Interviewer: Our nanobody covers a strand and a nearby helix on a dynein light chain from Opisthorchiidae flukes.

The target is: MSEETQQRAVVKSAVMSEEMLNEAIYISADVVKKHKKQKKIAEEVKKAMDKKYGPTWHCVVGKDYGSFVTFDAKNLLFFYLDDQAILLFKRG

The starting binder is: DVQLVESGGGLVQAGGSLRLSCAASGFTFSSSNMYWGRQAPGKGREWVSGIRASGGSTAYASSVKGRFTISRDNAKNTLYLQMNNLKPEDTALYYCVKNPIPPGVLLENLLYNSYWGQGTQVTVSS

Computed backbone of the complex, before any changes:
Amino acid sequence: MSEETQQRAVVKSAVMSEEMLNEAIYISADVVKKHKKQKKIAEEVKKAMDKKYGPTWHCVVGKDYGSFVTFDAKNLLFFYLDDQAILLFKRG
Amino acid sequence: DVQLVESGGGLVQAGGSLRLSCAASGFTFSSSNMYWGRQAPGKGREWVSGIRASGGSTAYASSVKGRFTISRDNAKNTLYLQMNNLKPEDTALYYCVKNPIPPGVLLENLLYNSYWGQGTQVTVSS
């Protein structure tokens, strides 16, 4: 029972305040512990970010993909949480 | 309130070894992931290595993997970095680092919004 999969985070791109970055990683880590389906993870991360920082956040979760999006200033994060690539940005 | 005091730096010839220590206080050390960072002359700060609160899992920058070993002694509130086969490009001010991200997540490349110690100088001569 002492074995657990430990979460590892690697930030690939961040245009975001340091406080928001840490919080987004924390929110994402919590959601990934609770849900396994990528669409559900994206939904719950987006909802949590909307609630904390106001709408309108967008979230994409996958294994390995390229992305290019237009985002509101200082509201973009792309990172890996273990093998999950998470894109998070605010637009609109 | 958070205090991180590094020691063990010095001048060493290429190929040599050093062991850095970091004495930690002002927080629950055993519940915190810990990191080493460094800053070479004229360059930005660089993530070097990280270790989970329990000591059960480690990560290294590719430039030091296989040569450096991070470890911790939670009973002594002390973080260590064993540096072997040192190269001139390892010359830097080495910092003990604490990040506020909860211990369930180990950062592997960036240390935003972190507490950094005063640093200990490592100089590697040819």

How do they meet?

Designer: The binder's CDR3 pairs with the strand through its backbone and packs against the helix, while CDR2 meets the target's Gln6 to Arg8. Numbering is sequential, not an antibody scheme. All structures and binding effects here are computed, not measured. Each round edits the template, our best design so far.

Interviewer: Which way does predicted binding move with I101L/P102D?

Designer: Downward. The binder's Ile101 packs against the target helix at Asn22 and Ile25, and Pro102 against Tyr26. Leucine only grazes Asn22, aspartate finds no steady partner, and binder Asn113 loses its backbone hydrogen bond to target Glu18. Lost packing probably matters, though neither edit is isolated.

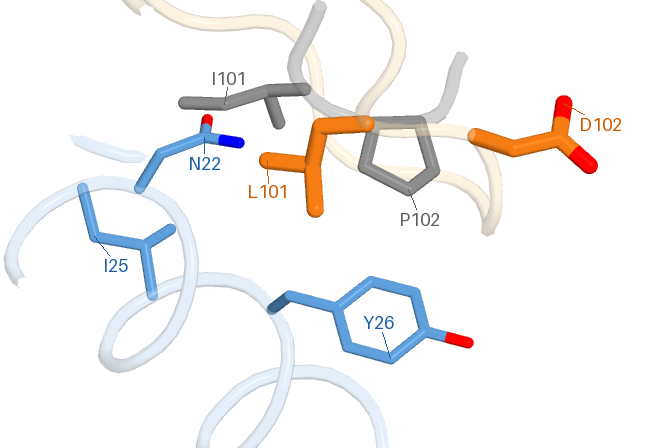
I101L/P102D near target Asn22, Ile25 and Tyr26, with old side chains gray, new ones orange and target residues blue. Here and below, any dashes link polar atoms that lie close in one sampled model; the text follows the consensus of the predictions, so the two can differ.

Interviewer: Would ordering Y112M give me a better binder?

Designer: No, a far worse one is predicted. The binder's Tyr112 rests on target Glu18 and Leu21, and methionine leaves no reliable pose. A flexible chain may be a poor substitute for that broad ring.

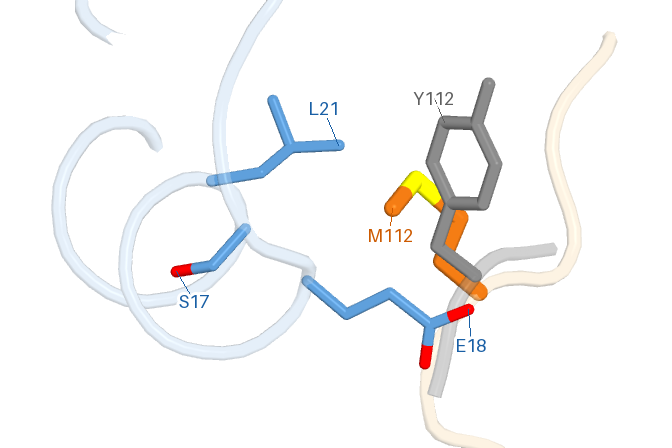
Y112M beside target Ser17, Glu18 and Leu21.

Interviewer: After G104L/Y112S, does predicted binding go down?

Designer: Yes, sharply, and the placement becomes uncertain. The binder's Gly104 bonds backbone to backbone with target Gln7. Leucine might restrict that turn, but the simultaneous loss of the tyrosine ring could be enough.

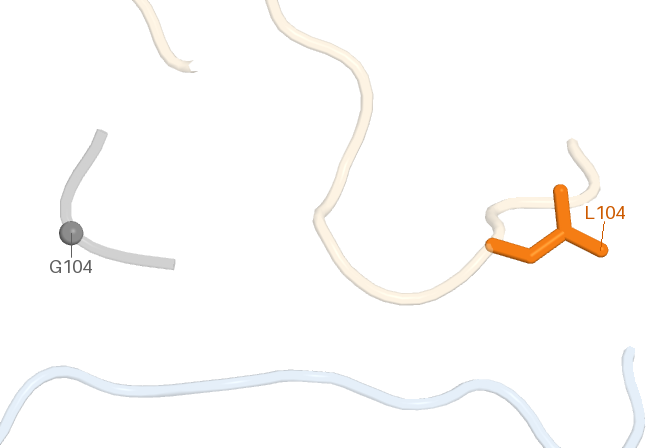
G104L laid onto the earlier design's pose, with no target residue close enough to draw.

Interviewer: If we make Y112I, do we lose affinity?

Designer: Yes, predicted affinity falls, though less steeply than with methionine. Again there is no dependable pose. Hydrophobicity alone apparently cannot replace tyrosine against the target helix.

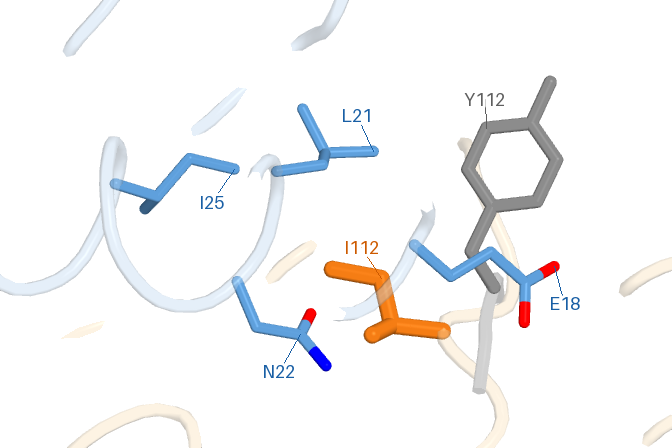
Y112I near target Glu18, Leu21, Asn22 and Ile25.

Interviewer: Where does S31D/R52S send binding?

Designer: Upward, in the prediction. Binder position 31, in CDR1, has no steady target contact before or after. Arg52 packs on target Gln6 and hydrogen-bonds to it and the Gln7 backbone, whereas serine merely brushes Gln6. Binder Glu108 also stops packing on target Val10. These losses don't explain the gain, and neither edit can take sole credit. Both enter the template.

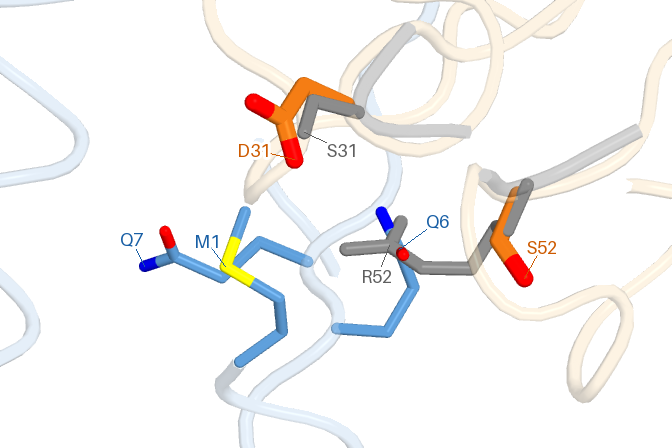
S31D/R52S, with target Met1, Gln6 and Gln7.

Interviewer: Is L106V/N109M a better binder to order?

Designer: No, it is expected to be much worse, with no credible pose. In the template, binder Leu106 packs on target Gln6 and pairs with the backbone of Gln7 and Ala9. Binder Asn109 packs on target Val10 and Val11 and hydrogen-bonds to the Val11 backbone. Either edit could disturb this grip on the strand.

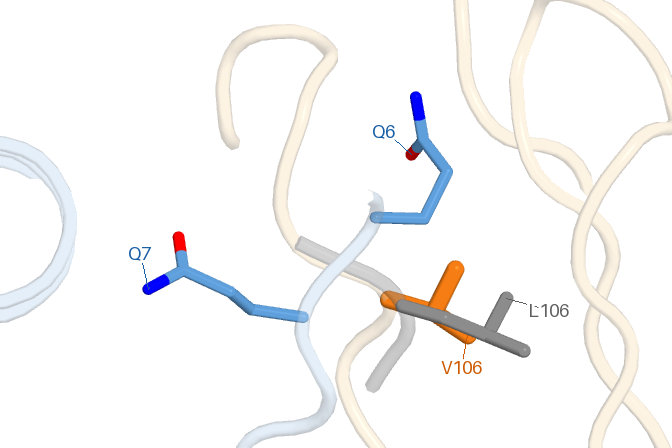
L106V beside target Gln6 and Gln7.

Interviewer: Does binding drop after S57R?

Designer: Yes, the predicted drop is large. The binder's Ser57 only skims target Gln6, yet arginine leaves the complex unresolved. A long, positive side chain might crowd this spot or repel the target's Arg8.

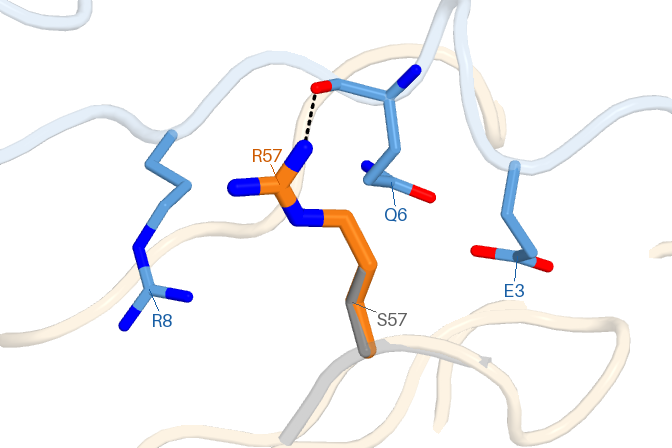
S57R near target Glu3, Gln6 and Arg8.

Interviewer: Does D31E/N109R cost us affinity?

Designer: Yes, modelled affinity falls. Binder position 31 still has no steady contact. Arg109 packs on target Val11 but loses asparagine's Val10 contact and backbone bond, and binder Asn113 stops packing on target Glu18. New packing, from binder Val105 and Leu107 on target Ala9 and binder Glu108 on target Val10, doesn't compensate. The missing bond is a plausible cause, though not isolated.

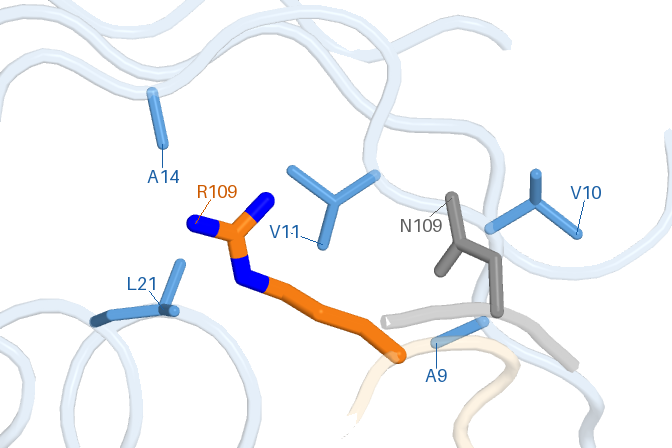
N109R with target Ala9, Val10, Val11, Ala14 and Leu21.

Interviewer: Which direction does binding take with L106I?

Designer: Steeply downward, by prediction, with no trustworthy pose. Isoleucine is as large and hydrophobic as leucine but branches nearer the backbone. I infer that leucine's particular shape suits the fit beside target Gln6, which agrees with the valine variant.

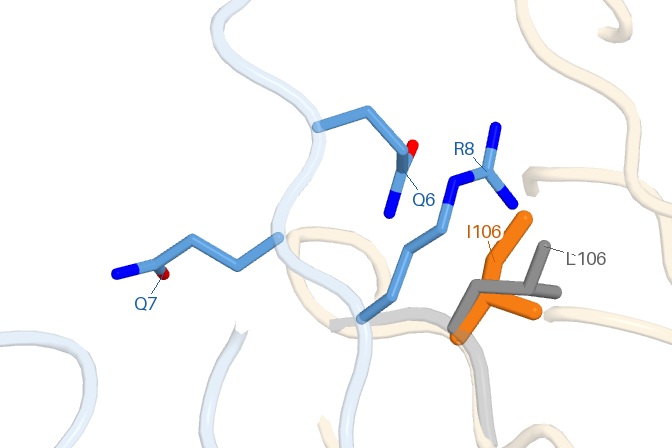
L106I beside target Gln6, Gln7 and Arg8.

Interviewer: Would I get a better binder by ordering P100W?

Designer: Yes, a far better one is predicted. Proline and tryptophan alike only graze target Asn22, so the effect looks indirect. Binder Val105 now packs against target Ala9, Ile25 and Leu81, a hydrophobic patch spanning strands and helix. Meanwhile, binder Asn109 and Tyr112 give up packing on target Val11 and Glu18, respectively. Tryptophan may reshape CDR3 so that the valine seats better. It joins the template.

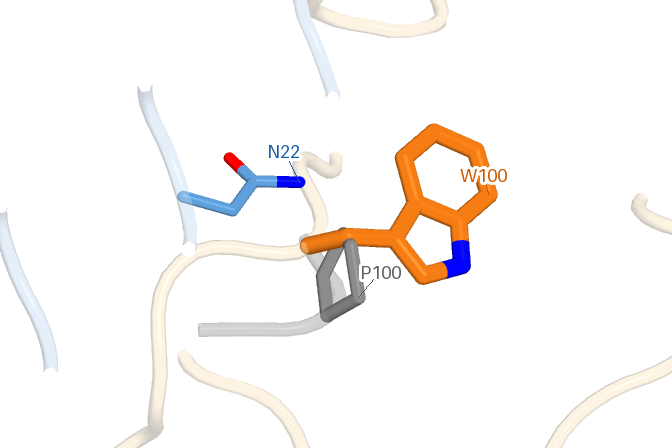
P100W near target Asn22.

Interviewer: With N109Y/Y112N, does binding go down?

Designer: Yes, computed binding plunges and no convincing pose remains. In this template, binder Asn109 packs on target Val10 and bonds to the Val11 backbone, while binder Tyr112 hydrogen-bonds to the target's Met16 backbone. Swapping them keeps the composition but probably misplaces both polar groups.

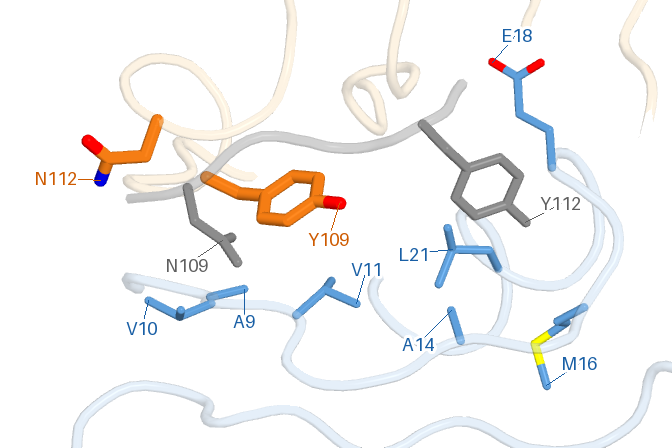
N109Y/Y112N with target Ala9, Val10, Val11, Ala14, Met16, Glu18 and Leu21.

Interviewer: Do we give up affinity with L106N/N113F?

Designer: Yes, a great deal in the prediction, and the docking is uncertain. The binder trades the leucine against target Gln6 for a polar amide, and the asparagine against target Glu18 for a nonpolar ring. Either could be responsible.

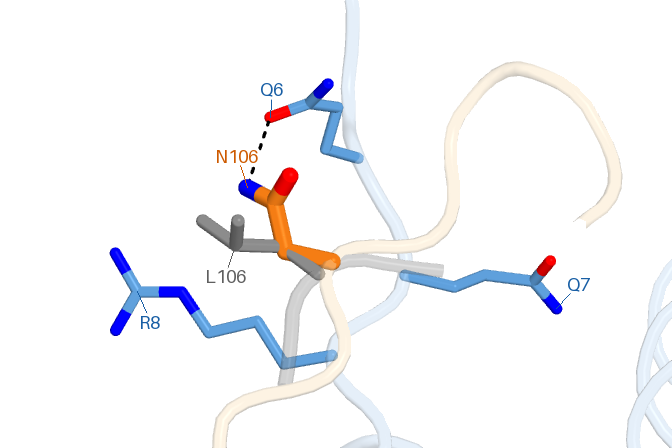
L106N near target Gln6, Gln7 and Arg8.

Interviewer: How does binding move with N109Y alone?

Designer: Far downward, the prediction says, again without a reliable pose. So this edit does harm even with binder Tyr112 intact. Along with the methionine and arginine variants, it suggests that a compact amide best reaches the target's Val11 backbone.

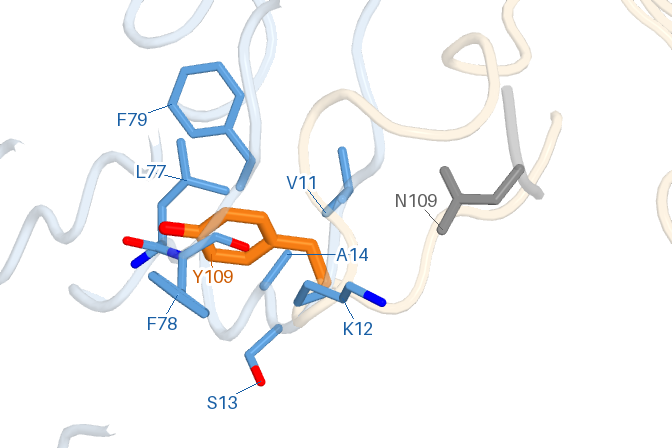
N109Y laid onto the earlier design's pose, with target Val11, Lys12, Ser13, Ala14, Leu77, Phe78 and Phe79.

Interviewer: Would A59N be a better binder to order?

Designer: No, it is predicted to be far worse. Either side chain at this CDR2 position just brushes target Arg8. Further away, binder Leu111 stops packing on target Val11, and Tyr112 loses its bond to the target's Met16 backbone. Binder Glu108 and Tyr112 gain packing on target Val10 and Val11, respectively. CDR3 seems to shift unfavorably, but the local contacts don't show why.

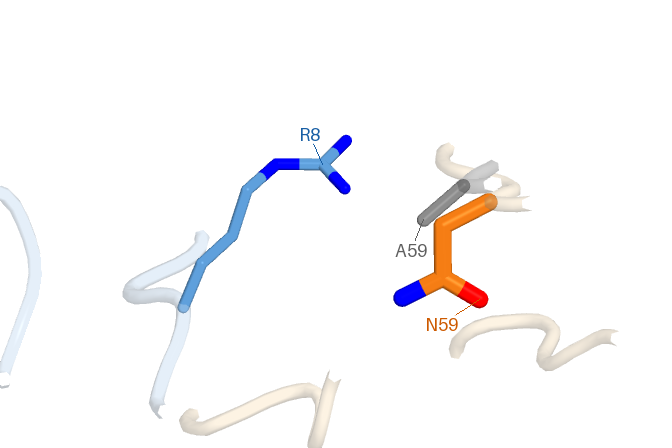
A59N beside target Arg8.

Interviewer: Is binding lower after P102L/V105F?

Designer: Yes, much lower as modelled, with no settled pose. The binder's Pro102 lies on target Tyr26, and Val105 on the Ala9, Ile25 and Leu81 patch. Phenylalanine may overfill that space, or losing proline may loosen the loop.

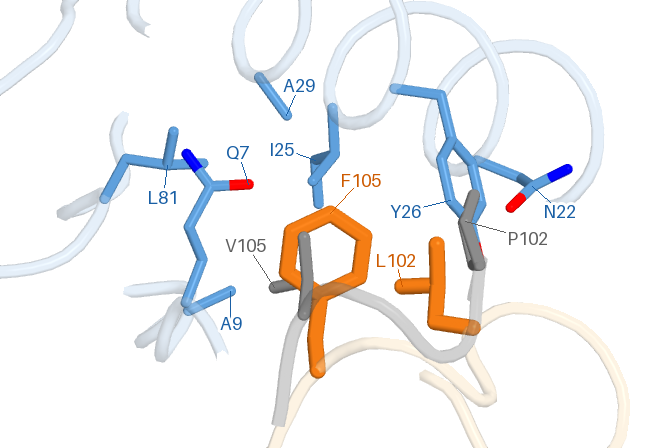
P102L/V105F with target Gln7, Ala9, Asn22, Ile25, Tyr26, Ala29 and Leu81.

Interviewer: If we make S57A/L107I, is affinity lost?

Designer: Yes, the predicted loss is large. Binder Ser57 packs on target Gln6 in this template, and Leu107 on target Ala9. Alanine only skims Gln6 and Arg8, and isoleucine only skims Ala9 and Ile25. Binder Leu106 and Leu111 also lose their packing on target Gln6 and Val11, respectively, though binder Leu110 gains target Val11 and Tyr112 regains target Glu18. The fit along the strand seems looser, through either edit or both.

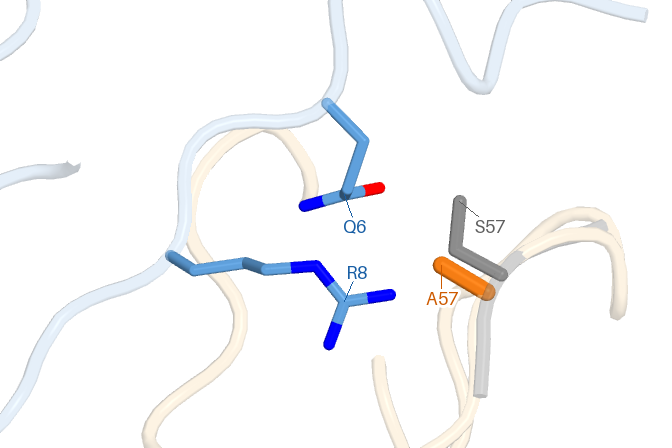
S57A near target Gln6 and Arg8.

Interviewer: Which design comes out best overall?

Designer: The one carrying S31D/R52S/P100W. It is predicted to bind far better than the start, with moderate confidence in its interface.

Its sequence is: DVQLVESGGGLVQAGGSLRLSCAASGFTFSDSNMYWGRQAPGKGREWVSGISASGGSTAYASSVKGRFTISRDNAKNTLYLQMNNLKPEDTALYYCVKNWIPPGVLLENLLYNSYWGQGTQVTVSS

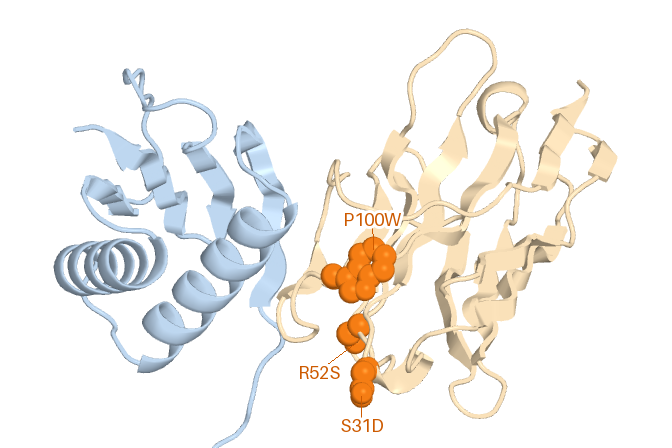
The final complex, with the target pale blue, the binder pale orange and side chains that differ from the start as orange spheres.

Interviewer: What does this target want from a binder?

Designer: The predictions favor a CDR3 that pairs with the target strand, through the backbones of binder Gly104, Leu106 and Glu108 and the compact amide of Asn109. Glu108 also supplies a negative charge for a salt bridge with target Arg8, which the backbone of binder Thr58 hydrogen-bonds to as well.

Around that pairing, they favor well-fitted nonpolar side chains: binder Ile101 and Pro102 against the helix, Val105 on the hydrophobic patch, leucine at 106 and 107 along the strand, and Leu111 on target Val11 and Leu21. Binder Tyr112 offers a ring and a hydrogen bond to the target's Met16 backbone, and Asn113 rests on target Glu18. Tryptophan at binder position 100 seems to help indirectly, and Asp31 and Ser52 are supported only as a pair.

They argue against bulkier residues at binder positions 57, 59 and 109, against replacing Tyr112, and against assuming that isoleucine can stand in for leucine beside this strand.